Interviewer: The target is a C2 NT-type domain-containing protein from Rhabditomorpha, possibly just one domain of it: MLESRNKRRYLIIDWLWSKMAFLKRKKVKFSVDLQVCNLSDVPLVNAVLFAKIRLLEGGTFDDCTERVEVVRNSCSWSHRSNFCCRITSDPSSGILERCLCRISIRKEQKGGRSFLKLGFVDVNLSEFAGSGVEGCFCTL

The starting binder is a nanobody: QVQLVESGGALVQPGGSLRLSCAASGFTSKPNNPRWYRQAPGKEREWVAGMNVGEGLISYEDSVKGRFTISRDDARNTVYLQMNSLKPEDTAVYYCNVYSDRLYWGQGTQVTVSS

Backbone model:
Amino acid sequence: MLESRNKRRYLIIDWLWSKMAFLKRKKVKFSVDLQVCNLSDVPLVNAVLFAKIRLLEGGTFDDCTERVEVVRNSCSWSHRSNFCCRITSDPSSGILERCLCRISIRKEQKGGRSFLKLGFVDVNLSEFAGSGVEGCFCTL
Amino acid sequence: QVQLVESGGALVQPGGSLRLSCAASGFTSKPNNPRWYRQAPGKEREWVAGMNVGEGLISYEDSVKGRFTISRDDARNTVYLQMNSLKPEDTAVYYCNVYSDRLYWGQGTQVTVSS
């Protein structure tokens, strides 16, 4: 099992204060700046890995990181994914509904013509609302 | 063969304007998320602007909001970056980037803002 350690996973969330909040349910627009920073405890040698990022809720967004060779049982990526999502706010409690983003780790095969999925994690973007820059560690 | 070609970079005075173009060819399906990055000497490449075509959403890095505009001409398979009120700190090589099956980068175009 692959374990993801992210010393710096940054989500930049811009809260748009809307004058148009007349709806019973309020959609809040967020700016997301996401980086998959580090993957540790990788039991592979000479493997080339990349992360696939897919927004599951709150909009449509797909991205991936650059390909990186495993060195000393780890990978580090520098690519940042920047996108917006829309999250519904519960008008009675003010709590944001779940907004999942899936981060999958893939191993390149056959010179880049195919890949093998090694694992994934689902990150709830609503947990980072209003936090500015925040990192987290996830287990695949 | 997949190709991204940037053009439009130039030397310009502070407060000036430039329009960058990124012509795309060789893709089997139209990329959904074209974006612009820039890299100043000795710095890491940083994201500038992006377009989420499926959602009709456009986003900008804070320091360029209100000055830069990303747009697309589907008929020409070209993405643009209109840069207004340019500042010396906007000096960088500008790259367009798309995701399809992997990341694709253009060669970059140099923008220099200097008096």

Where does it sit?

Designer: Across target strands and loops, mainly around Phe61 to Arg67 and His79 to Arg86, using all three CDRs plus framework residues Tyr37 and Trp47. Numbering is sequential along each chain, without an antibody scheme. Every structure, and every gain, loss or tie in binding, is computed rather than measured.

Interviewer: What happens with Ile58Thr and Arg102Tyr?

Designer: Ile58, in CDR2, has no lasting contact, while Arg102, in CDR3, lies against target Arg67. The pair is predicted to improve binding and becomes the current lead. Thr58 stays clear of the target, and Tyr102 only grazes its Arg67 and Gly112. The nanobody repositions, with Tyr37 and Trp47 hydrogen-bonding to target Ser78. Separating two positive charges may help, but neither swap is tested alone.

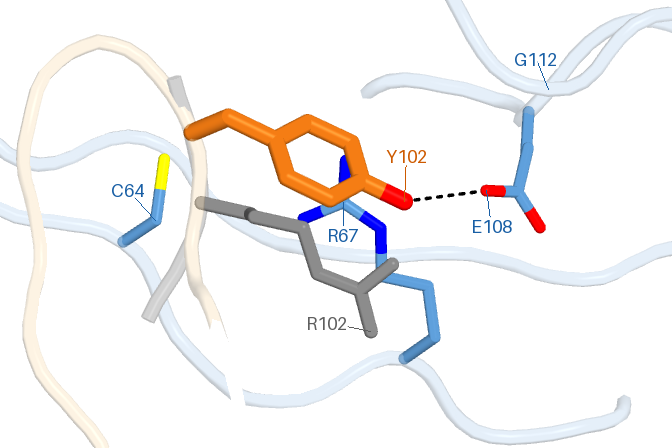
Arg102Tyr near target Arg67 and Gly112, with the old side chain gray, the new one orange and target residues blue. Each close-up shows one of several predicted models, with close polar atoms joined by dashes; some don't hold up in repeat predictions, and the text doesn't count them.

Interviewer: What about Tyr99Val in CDR3?

Designer: Tyr99 hydrogen-bonds to target Lys52 and Asp62 and rests against Asp63 and Cys64. The swap is predicted to diminish binding. Valine still touches target Asp62 to Cys64, but cannot make those bonds, and the binder moves, losing its links to target Ser78. A short, nonpolar side chain may suit this charged patch poorly.

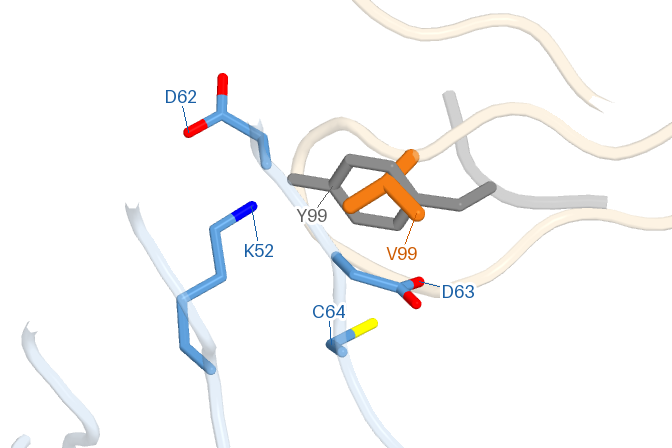
Tyr99Val beside target Lys52, Asp62, Asp63 and Cys64.

Interviewer: And Arg35His with Tyr99Lys?

Designer: Arg35, in CDR1, forms a salt bridge with target Asp63, next to Tyr99's patch. Predicted binding is about the same, so the current lead stays. His35 hydrogen-bonds to target Asp63 and touches His79, while Lys99 finds no stable partner. In a rearranged fit, Tyr37 gains contacts with target Glu66 and His79, perhaps offsetting the losses.

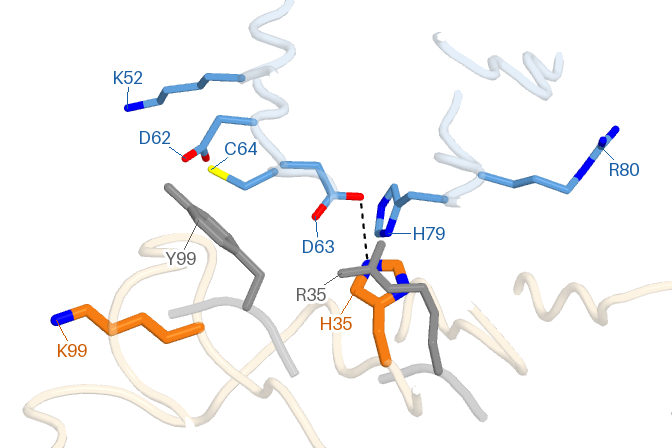
Arg35His and Tyr99Lys near target Lys52, Asp63 and His79.

Interviewer: How do Asn52Asp and Tyr102Glu fare?

Designer: Asn52, in CDR2, hydrogen-bonds to the backbone of target Asn82, and Tyr102 skims target Arg67 and Gly112. These swaps are predicted to impair binding severely, and are dropped. Asp52 touches target Phe83 without that bond, and Glu102 engages nothing consistently. Aspartate lacks asparagine's hydrogen-bond donor, which could matter, though either swap may be responsible.

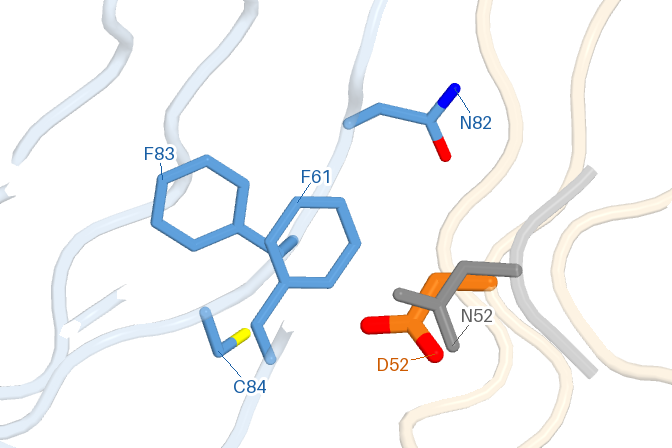
Asn52Asp near target Asn82 and Phe83.

Interviewer: Take Leu57Arg with Tyr102Phe.

Designer: Leu57, in CDR2, sits against target Asn82, Phe83 and Cys84, while Tyr102 has only its glancing contacts. This round is predicted to diminish binding sharply. No reliable arrangement emerges, so there are no new contacts to interpret. A long, charged side chain may fit leucine's spot badly, but the pairing leaves that uncertain.

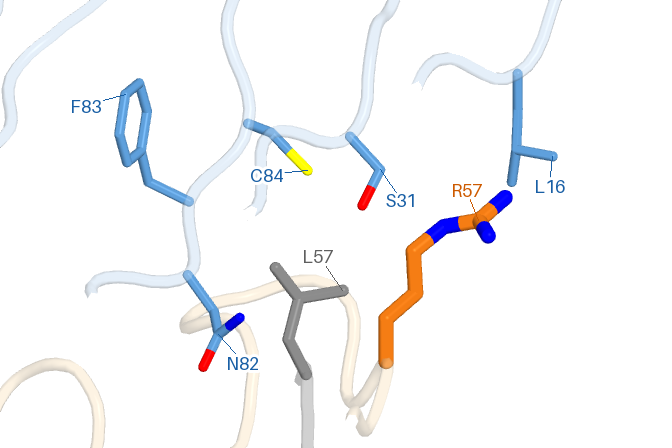
Leu57Arg with target Asn82, Phe83 and Cys84.

Interviewer: What does Glu55Gln do?

Designer: Glu55, in CDR2, touches target Cys84 and forms a salt bridge with Arg86. The swap is predicted to impair binding, so glutamate stays. Glutamine contacts target Phe83 and hydrogen-bonds to the Cys84 backbone, but the salt bridge is gone. Since the shapes are so similar, the missing charge is the likely cause.

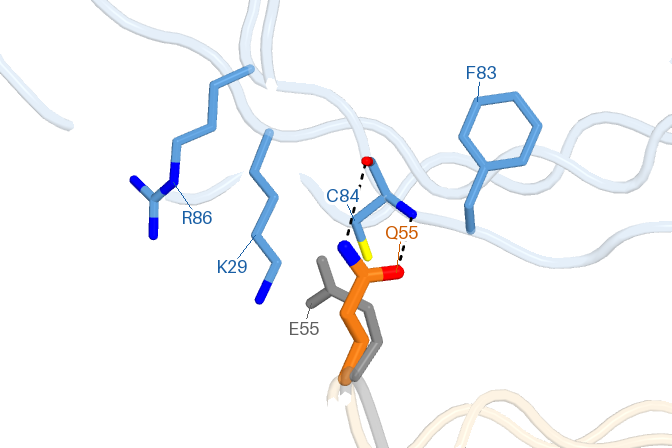
Glu55Gln near target Phe83, Cys84 and Arg86.

Interviewer: And Ser59Lys with Tyr102Gln?

Designer: Ser59, in CDR2, hydrogen-bonds to target Asn82, and Tyr102 brushes target Arg67 and Gly112. Binding is predicted to hold steady, and neither swap is kept. Lys59 forms a salt bridge with target Asp14 and touches Asp33 and Asn82, while Gln102 has no persistent contact. The new bridge may merely repay the lost hydrogen bond.

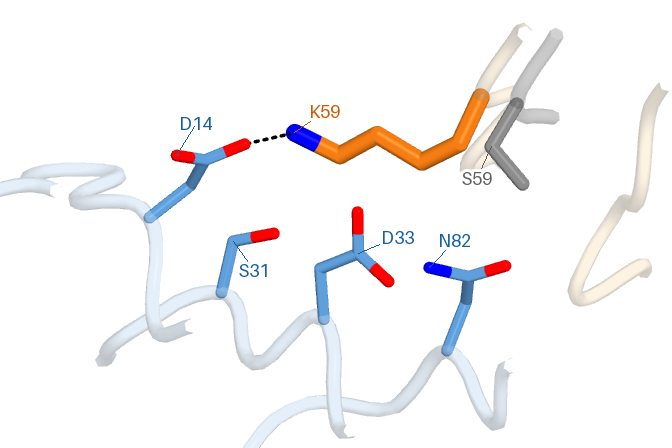
Ser59Lys near target Asp14, Asp33 and Asn82.

Interviewer: What comes of Asn52His and Leu103Phe?

Designer: Asn52 has its bond to the target Asn82 backbone, and Leu103, in CDR3, leans on target Glu66. Together, the swaps are predicted to diminish binding greatly, and are set aside. His52 meets target Phe61 and Phe83, and Phe103 meets target Cys64, Thr65 and Arg67. Hydrogen bonds from binder positions 37, 52, 59 and 99 are lost, suggesting that one or both rings disturb the polar fit.

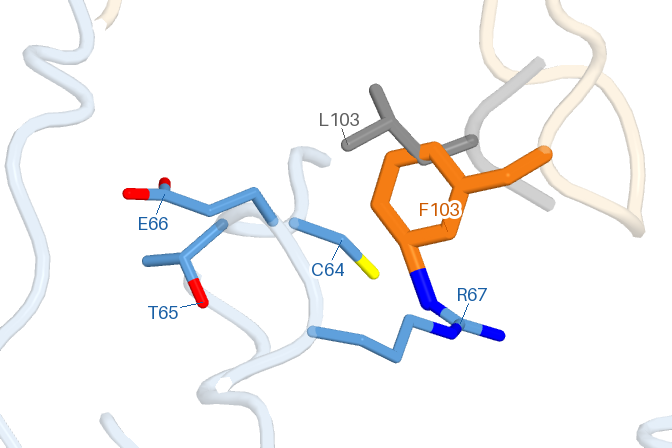
Leu103Phe along target Cys64, Thr65, Glu66 and Arg67.

Interviewer: How about Glu55Met?

Designer: Glu55 still touches target Cys84 and pairs with Arg86. Methionine there is predicted to impair binding, leaving the current lead in place. It rests against target Phe83 and Cys84 but offers Arg86 no opposite charge. As with glutamine, extra surface contact apparently cannot replace the salt bridge.

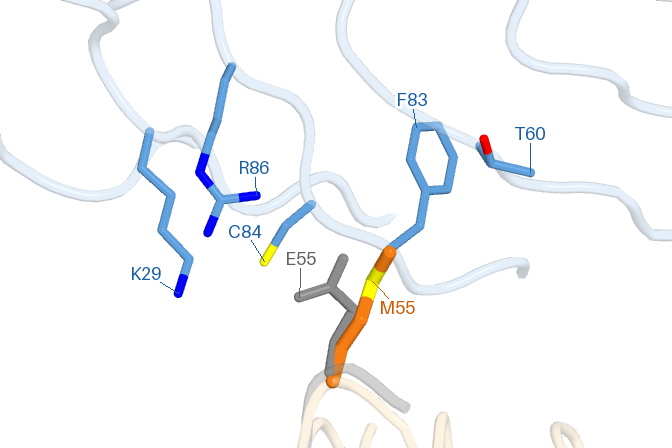
Glu55Met near target Phe83, Cys84 and Arg86.

Interviewer: And Leu103Ala?

Designer: Leu103's side chain lies against target Glu66. Shortening it is predicted to boost binding, and this design becomes the current lead. Ala103 makes a backbone-to-backbone hydrogen bond with target Gly112. Binder Asn33 and Arg35 gain bonds to the backbones of target Asp62 and Cys64, respectively, although Tyr37 and Tyr99 lose theirs to target Ser78 and Asp62. Removing bulk probably lets CDR3 settle against the target's backbone.

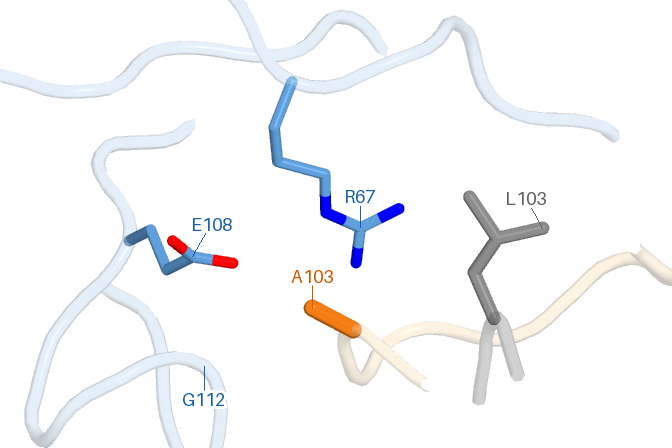
Leu103Ala near target Arg67, Glu108 and Gly112, with the old binder overlaid on the new pose.

Interviewer: From there, what about Asn33Ser with Glu55Arg?

Designer: Asn33, in CDR1, bonds to the target Asp62 backbone, and Glu55 pairs with target Arg86. The combination is predicted to impair binding drastically and is discarded. The modelled complex is too uncertain to read contacts from. Repulsion between Arg55 and target Arg86 would fit the other swaps at that position, but Ser33 may contribute.

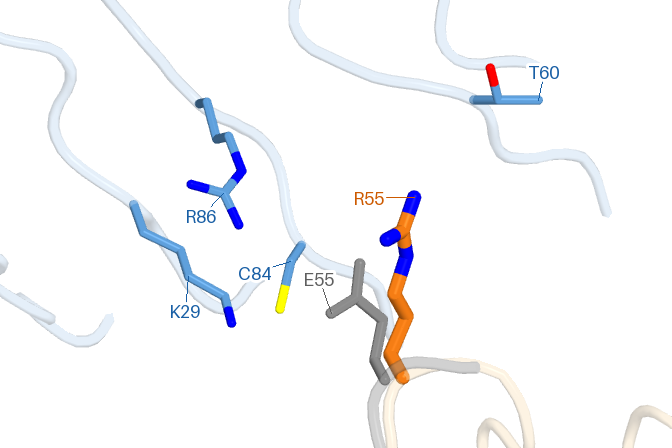
Glu55Arg with target Cys84 and Arg86.

Interviewer: What of Leu57Ile with Tyr102Phe?

Designer: In the current lead, Leu57 touches target Asn82 and Phe83, and Tyr102 lies against target Arg113 and Ser114. Predicted binding is essentially unchanged, so the lead stands. Both replacements keep those partners. Similar shapes seem sufficient, and the tyrosine hydroxyl looks dispensable. That casts suspicion on Arg57 in the earlier pairing with Phe102, though the lead differed then.

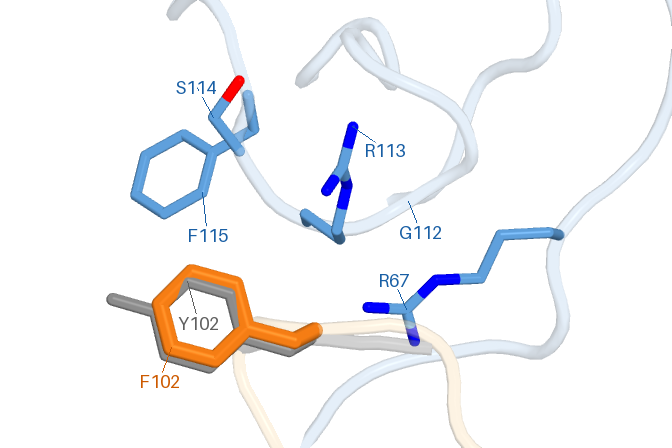
Tyr102Phe beside target Arg113 and Ser114.

Interviewer: And Tyr99Asn with Tyr102Asn?

Designer: Tyr99 bonds to target Lys52 and covers Asp62 to Cys64, while Tyr102 meets target Arg113 and Ser114. Binding is predicted to stay roughly level, and both tyrosines remain. Asn99 loses regular contact, but Asn102 touches target Phe50 and Cys64 and hydrogen-bonds to Arg67 and the Thr65 backbone. Binder Ser100 and Asp101 give up their bonds to target Arg67, and Asp101 its salt bridge to target Lys52. CDR3 seems to trade one network for a comparable one.

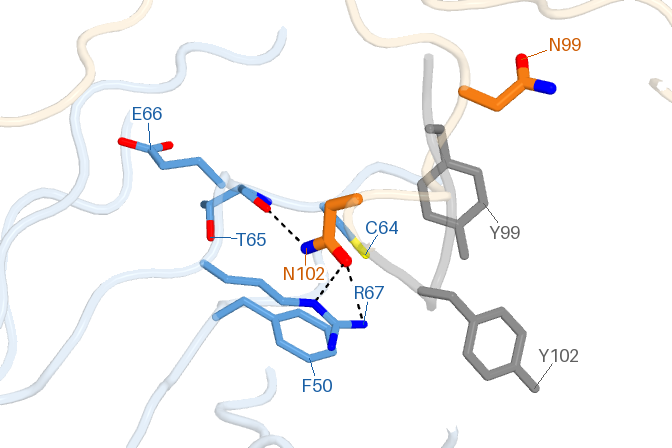
Tyr99Asn and Tyr102Asn near target Phe50, Cys64, Thr65 and Arg67, with the old binder overlaid on the new pose.

Interviewer: What happens with Leu57Tyr?

Designer: Leu57 rests on target Asn82 and Phe83. Tyrosine is predicted to diminish binding steeply and is not adopted. It contacts target Phe83 and Cys84, leaving Asn82. The ring may be too bulky for a spot that accepts leucine or isoleucine, though the contacts alone don't explain so large a drop.

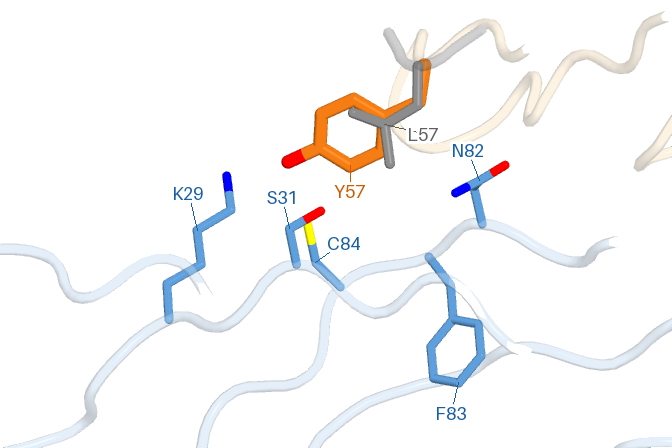
Leu57Tyr near target Asn82, Phe83 and Cys84.

Interviewer: And Leu57Asn?

Designer: Starting from the same leucine contacts with target Asn82 and Phe83, this swap is predicted to impair binding, so leucine stays. Asparagine hydrogen-bonds to target Asn82 but no longer touches Phe83. Its size is close to leucine's, so nonpolar contact probably matters here too.

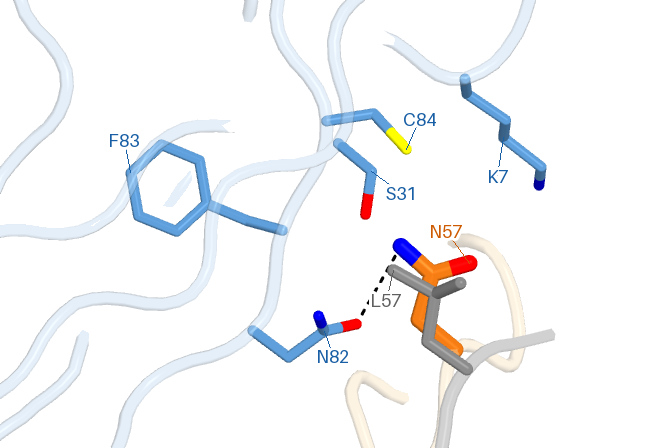
Leu57Asn near target Asn82 and Phe83.

Interviewer: Which design comes out best overall?

Designer: The one carrying Ile58Thr, Arg102Tyr and Leu103Ala, which together are predicted to improve binding greatly over the start, with a confidently modelled interface. Its sequence is: QVQLVESGGALVQPGGSLRLSCAASGFTSKPNNPRWYRQAPGKEREWVAGMNVGEGLTSYEDSVKGRFTISRDDARNTVYLQMNSLKPEDTAVYYCNVYSDYAYWGQGTQVTVSS

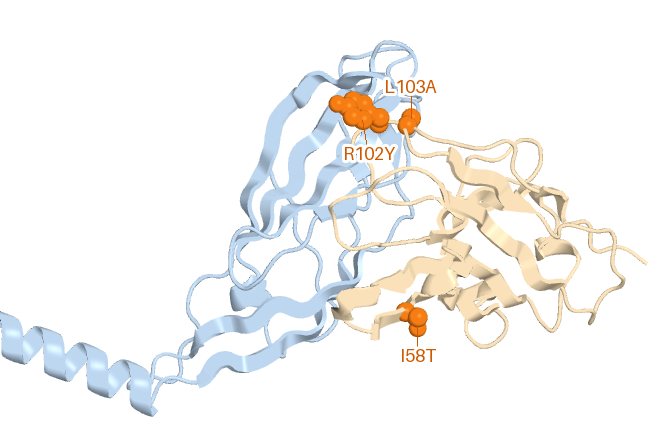
The whole final complex, with the target pale blue, the binder pale orange and side chains that differ from the start as orange spheres.

Interviewer: What does this target want from a binder?

Designer: In CDR2, the predictions favor a negative charge at position 55 facing target Arg86, and a medium-sized, branched, nonpolar side chain at 57 against target Phe83. Less certainly, they favor asparagine at 52, bonded to the target Asn82 backbone. In CDR3, they favor a small residue at 103, whose backbone meets target Gly112.

The modelled interface also rests on Asn33 and Arg35 at target Asp62 to Cys64, Tyr37 and Trp47 around target His79, and Asp101 bridging target Lys52 and Arg106. Tyrosine suits 99, though lysine and asparagine are tolerated in paired swaps, and 102 accepts several uncharged residues.

The predictions argue against removing or reversing the charge at 55, bulky or polar residues at 57, and valine at 99. Aspartate or histidine at 52, glutamate at 102 and phenylalanine at 103 also warrant caution, though each appears only alongside another swap.